# Editing a minibinder against a HicB-like antitoxin

The target is a HicB-like antitoxin of toxin-antitoxin system domain-containing protein.

Target sequence: MPVKYELIIYWSESDQAFIVEVPELPGCMADGQTYVEAVTNAEIIIREWIETAQELGRDIPTPKGRLIYA

Starting binder: STELLRRIAREAVDRMREAGVPAAEEVKRRFEEVVRIVEAARGGGREEAARRAEAILREAKRSIRLPAQHLFRFDLTLEAAKQRLAQ

Predicted structure:
């Protein structure tokens, strides 16, 4: 099942890595030395985040497509 | 019961080990301290146990240098601890 959450990807000078944030999943982040690596890691971390959240009985946010920010 | 908390904490450390994170053993020690506090808490002491558990996890999250992908593990471990203490 493909992961459908919005991803925000940027280079972090302090971490010396690309960071992927998943705004719809609080605290869910990943990193990598390339865009592709960071996104690959993000898919893995998203699945782990969801699995653990389900064990805790938390609601899993429905992906909302492109997010609109003020 | 504390079984969910123990499993979440153990799995978090296992994922760090699998990823080669050098600090995994330090995180394990911090998570084990939280488990002990939660398991020992009784009655009116549960609020204090929750404050102690939160302090340990927030301090560890701040002080232990970890790749960003592991930081959520502290948040979910804390939530598991709080759920157990709220029963």
């Amino acid at each position: 099942m493909p992961v459908k959450y919005e991803l925000i990807i940027y280079w972090s000078e302090s971490d010396q890595a690309f960071i992927v944030e998943v705004p719809e999943l609080p605290g869910c982040m990943a990193d990598g030395q390339t865009y592709v690596e960071a996104v690959t890691n993000a898919e893995i971390i998203i699945r782990e985040w969801i699995e653990t959240a389900q064990e805790l009985g938390r609601d899993i946010p429905t992906p909302k497509g492109r997010l609109i920010y003020a | 019961s504390t079984e969910l908390l123990r499993r979440i904490a153990r799995e978090a450390v296992d994922r760090m080990r699998e990823a080669g994170v050098p600090a995994a053993e330090e995180v394990k020690r911090r998570f084990e301290e939280v488990v002990r506090i939660v398991e020992a808490a009784r009655g009116g002491g549960r609020e204090e146990a929750a404050r102690r558990a939160e302090a340990i996890l927030r301090e560890a999250k701040r002080s232990i240098r970890l790749p960003a992908q592991h930081l959520f593990r502290f948040d979910l471990t804390l939530e598991a601890a709080k759920q157990r203490l709220a029963q």

Every structure and effect described here comes from a computer prediction, and none has been measured.

## Glu79 to Tyr

Q: With the starting binder as the baseline, what does changing Glu79 to Tyr in helix 4 do?

A: The edit is expected to hurt. Glu79 lies against the target's Leu56 and Arg58 and forms a salt bridge with the arginine, whereas the mutant cannot be placed reliably. Losing that charge pair is a likely cause.

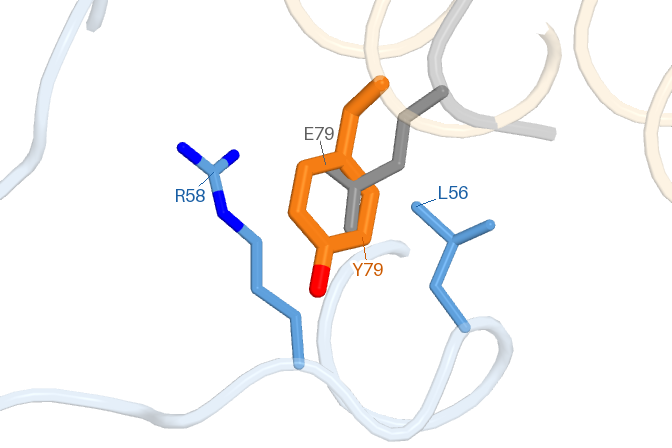
Glu79 to Tyr, with the old side chain in gray, the new one in orange and target Leu56 and Arg58 in blue. These views use one predicted model apiece and draw its polar contacts as dashes; the text goes by what most predictions agree on, which may be fewer bonds.

## Phe72 to Lys

Q: How does the binder respond to Phe72 to Lys, also in helix 4?

A: This is computed to be highly unfavorable. Phe72 rests on the target's Ile45 and Trp49, and with lysine the binding mode becomes uncertain. A charged amine is probably a poor substitute for an aromatic ring on this hydrophobic patch.

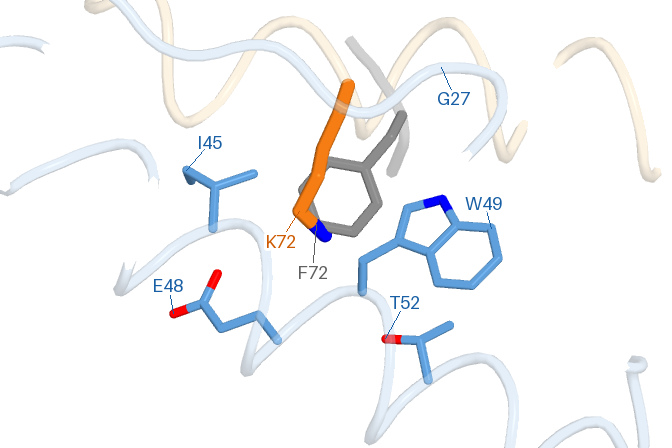
Phe72 to Lys, with target Ile45, Glu48, Trp49 and Thr52.

## Ile8 to Asn

Q: What follows from Ile8 to Asn in helix 1?

A: The mutant is expected to be a much weaker binder. Ile8 meets the target's Thr52 and Leu56, a largely nonpolar surface that a polar amide would presumably cover poorly. No dependable arrangement emerges for the mutant.

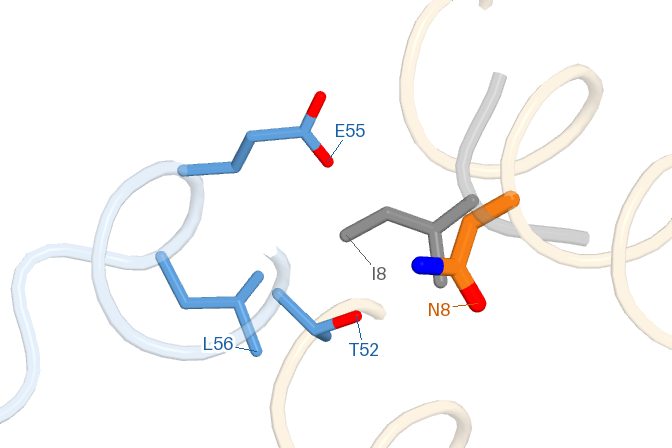
Ile8 to Asn, beside target Thr52, Glu55 and Leu56.

## Arg15 to Glu

Q: Arg15 to Glu reverses a charge in helix 1. What is the effect?

A: The reversal is expected to hurt badly. Arg15 touches the target's Glu48 and forms a salt bridge with it. The mutant's position is unresolved, but a glutamate here would plausibly turn attraction into repulsion.

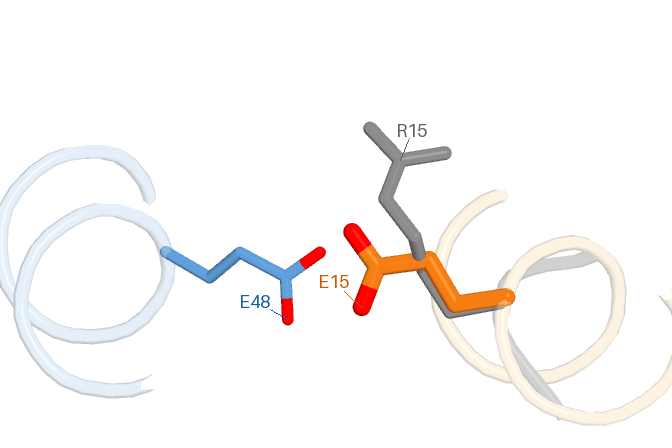
Arg15 to Glu near target Glu48, with the mutant laid onto the baseline's pose.

## Pro67 to Tyr

Q: How does Pro67 to Tyr, in a binder loop, fare?

A: It is computed to be unfavorable. Pro67 only grazes the target's Asp31, and the mutant has no trustworthy placement, so contacts explain little. The rigid proline may help shape the loop leading into helix 4.

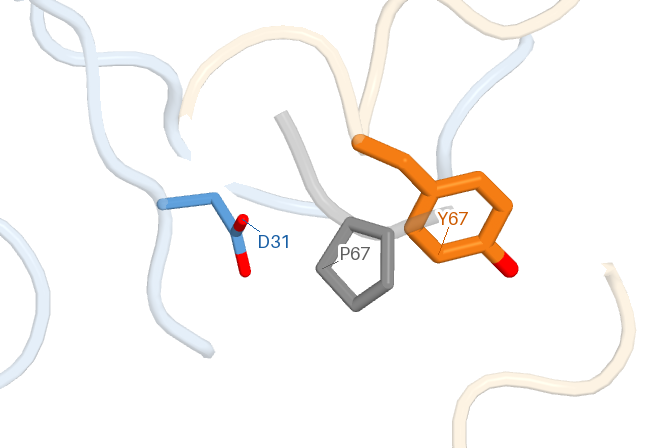
Pro67 to Tyr, next to target Asp31.

## Ala80 to Phe

Q: What comes of Ala80 to Phe in helix 4?

A: A far weaker binder is expected. Ala80 makes only slight contact with the target's Leu56. There may be too little room for a phenyl ring, although the mutant complex is too uncertain to establish a clash.

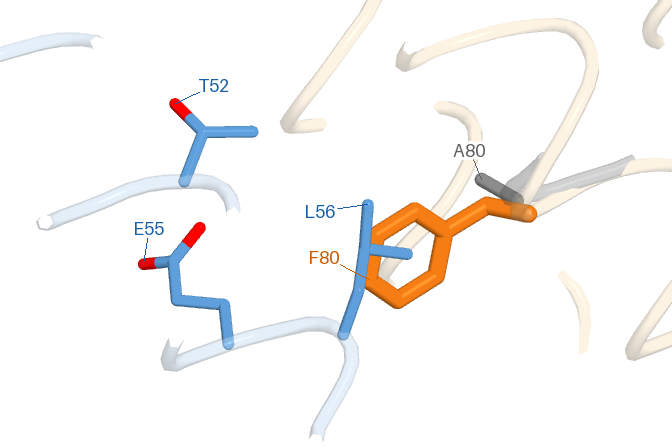
Ala80 to Phe, superimposed on the baseline's pose, with target Thr52, Glu55 and Leu56.

## Gln69 to Pro

Q: What does Gln69 to Pro do near the start of helix 4?

A: This edit is expected to hurt. Gln69 sits against the target's Ala30 and Ile45, while the mutant finds no clear position. Proline has a shorter reach and restricts the backbone, either of which could disturb the fit.

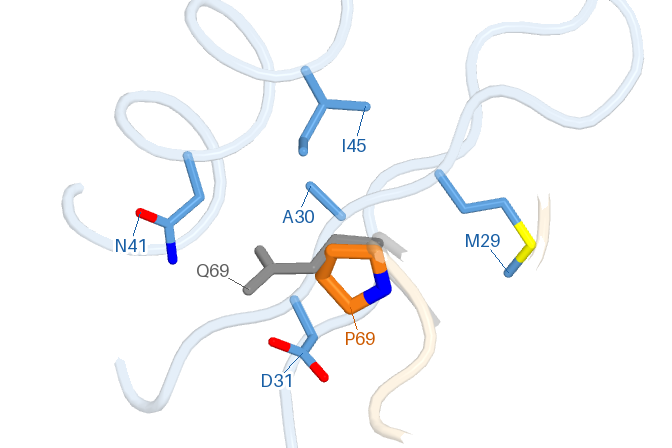
Gln69 to Pro, with target Ala30, Asp31 and Ile45.

## Glu11 to Trp

Q: How does Glu11 to Trp, in helix 1, compare with the baseline?

A: The swap is computed to be unfavorable. Glu11 lies near the target's Glu55, so removing its negative charge might have relieved repulsion, yet the mutant cannot be positioned with confidence. The contacts do not explain this, though tryptophan may simply be too bulky.

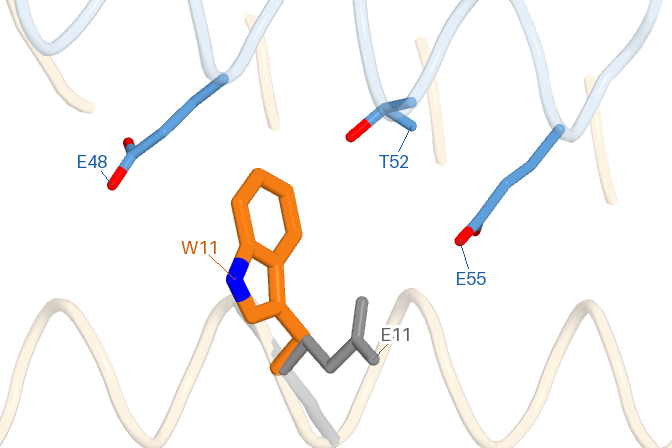
Glu11 to Trp, facing target Glu48, Thr52 and Glu55.

## Leu4 to Phe

Q: What is the effect of Leu4 to Phe, early in helix 1?

A: The mutant is expected to be a weaker binder, so the starting design remains the baseline. Leu4 leans on the target's Glu55, and where the phenylalanine would sit is unclear. A flat, rigid ring may fit less easily than a branched chain.

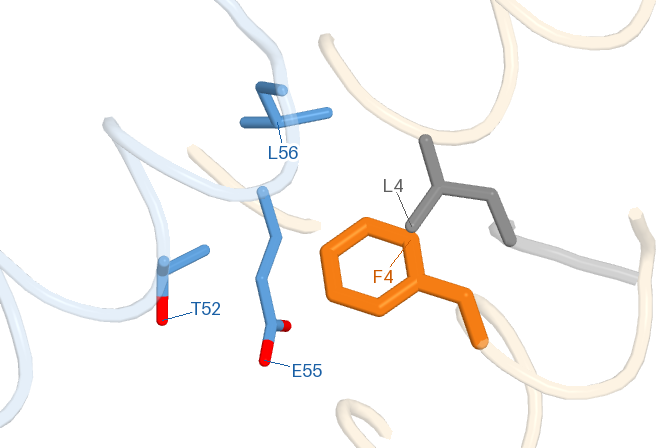
Leu4 to Phe, with target Thr52, Glu55 and Leu56.

## Gln69 to Arg

Q: How does Gln69 to Arg, in helix 4, fare?

A: It is computed to be highly favorable, and this mutant becomes the baseline. Arg69 keeps the glutamine's contacts with the target's Ala30 and Ile45. It also lies against target Asp31, forming a salt bridge and a backbone hydrogen bond with it, while binder Phe72 gains contact with target Glu48.

Arginine probably suits this spot because its long hydrocarbon stem preserves the packing while its positive tip pairs with the acid. Neither glutamine nor proline offers that combination.

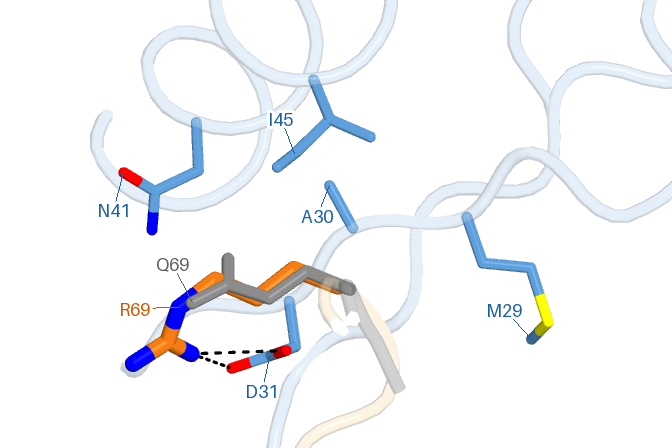
Gln69 to Arg, with target Ala30, Asp31 and Ile45.

## Gln83 to Phe

Q: With Arg69 in place, what does Gln83 to Phe do late in helix 4?

A: It is expected to hurt considerably. Both side chains touch the target's Leu56, but only glutamine can donate a hydrogen bond to its backbone. The binder's Leu76 and Glu79 also lose contact with Leu56, and its Phe72 with target Glu48, suggesting that the bond helps seat the whole helix.

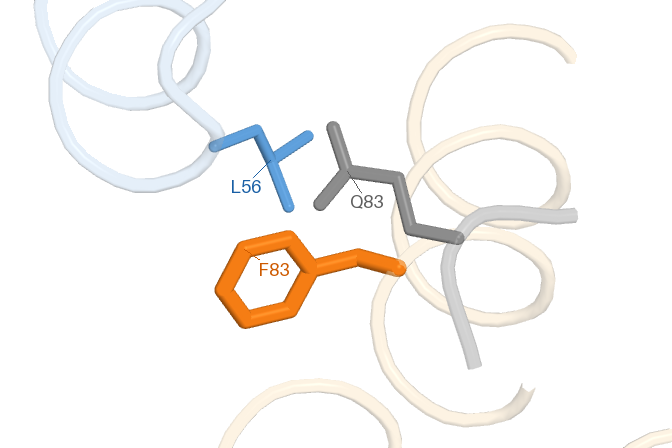
Gln83 to Phe, beside target Leu56.

## Asp75 to Ser

Q: What follows from Asp75 to Ser, midway along helix 4?

A: Weaker binding is expected. Asp75 just brushes the target's Gly27, and serine makes no lasting target contact. Binder Leu76 also loses its hold on target Leu56, so the aspartate may support the interface indirectly.

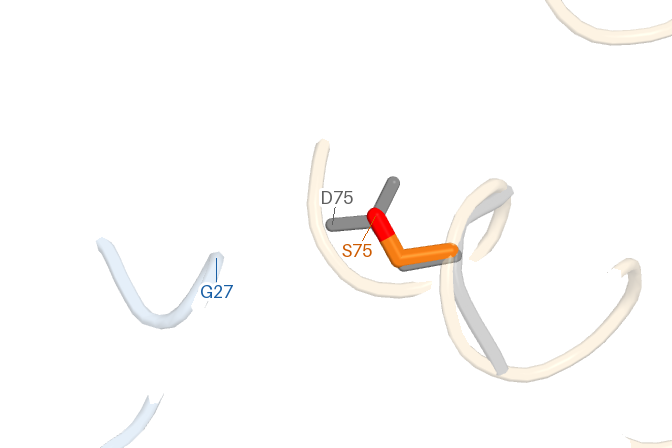
Asp75 to Ser, near target Gly27.

## Arg15 to Tyr

Q: How does the binder respond to Arg15 to Tyr in helix 1?

A: The edit is computed to be strongly unfavorable. In this baseline Arg15 scarcely reaches the target's Glu48, yet with tyrosine no reliable complex is predicted. So light a contact hardly explains the result, but both the glutamate and tyrosine mutants are consistent with a need for positive charge near this acidic surface.

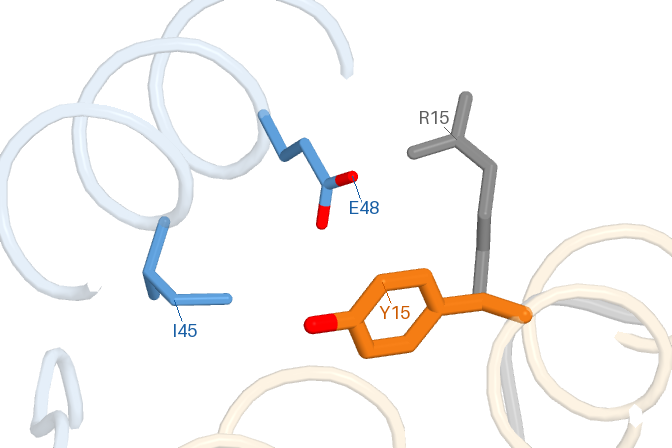
Arg15 to Tyr, overlaid on the baseline's pose, with target Ile45 and Glu48.

## Arg65 to Ser

Q: What comes of Arg65 to Ser, in the loop before helix 4?

A: This mutant is expected to be a much weaker binder. Arg65 makes a hydrogen bond to the backbone of the target's Ser14, whereas serine has no consistent target partner. It is probably too short to span the gap.

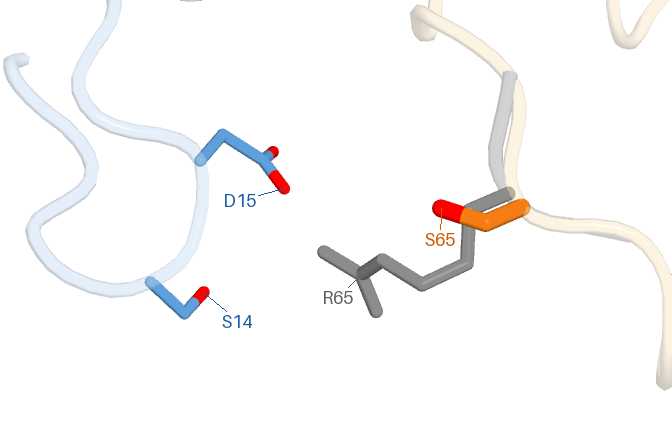
Arg65 to Ser, with target Ser14 and Asp15.

## Arg73 to Glu

Q: Arg73 to Glu reverses a charge in helix 4. What is the result?

A: It is expected to hurt a great deal. Arg73 forms a salt bridge with the target's Glu48, and the mutant's placement is in doubt. As at binder position 15, setting an acid against Glu48 likely introduces repulsion.

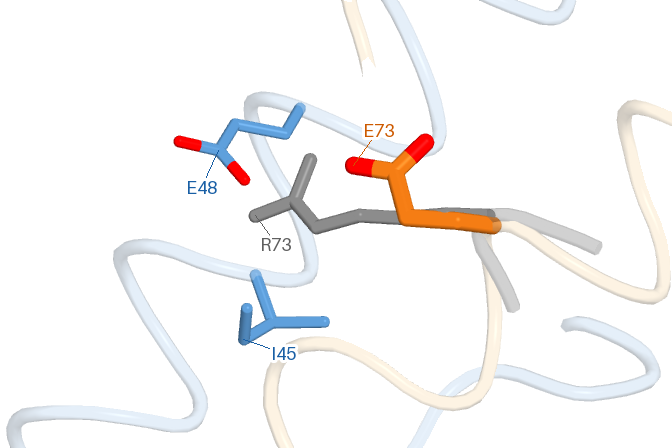
Arg73 to Glu, facing target Ile45 and Glu48.

## Leu76 to Phe

Q: How does Leu76 to Phe, in helix 4, compare with the baseline?

A: The edit is expected to help, and it is kept. Leu76 touches the target's Thr52 and Leu56, and phenylalanine retains both while extending to Trp49, Ala53 and Arg58. The larger ring appears to fill this mostly nonpolar site more completely.

That seems to outweigh shifts elsewhere. Binder Arg69 no longer rests on target Ala30, binder Gln83 keeps only its hydrogen bond to target Leu56, and binder Glu11 now lies near the similarly charged target Glu51.

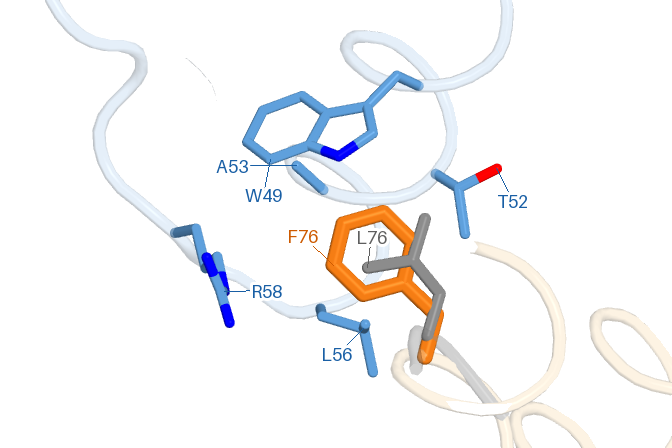
Leu76 to Phe, among target Trp49, Thr52, Ala53, Leu56 and Arg58.

## The resulting design

The best design overall carries Gln69 to Arg and Leu76 to Phe. It is expected to be a much stronger binder than the starting design, and its interface is predicted with confidence.

Final binder: STELLRRIAREAVDRMREAGVPAAEEVKRRFEEVVRIVEAARGGGREEAARRAEAILREAKRSIRLPARHLFRFDFTLEAAKQRLAQ

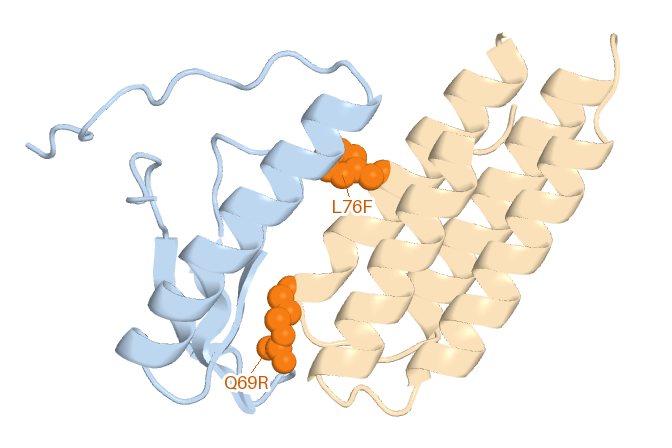
The final complex, with the target in pale blue, the binder in pale orange and the edited side chains, Arg69 and Phe76, as orange spheres.

## What this target wants from a binder

The predictions favor hydrophobic cover for the target helix bearing Ile45, Trp49, Thr52 and Leu56. The binder supplies it with aromatic rings at positions 72 and 76, supported by the aliphatic Leu4 and Ile8.

Around that core, they favor complementary charges: binder Arg69 for target Asp31, binder Arg73 and probably Arg15 for target Glu48, and binder Glu79 for target Arg58. Binder Arg7 also pairs with target Glu55, though no edit tests it. Long hydrogen bond donors, the binder's Arg65 and Gln83, reach the target backbone at Ser14 and Leu56.

The predictions argue against polar or charged replacements for the binder's Ile8 and Phe72, acids facing target Glu48, proline at binder position 69, and serine at 65 or 75. Added bulk needs a site that suits it: an aromatic ring is computed to be favorable at binder position 76, but those tried at 4, 11, 15, 67, 79, 80 and 83 are all expected to hurt.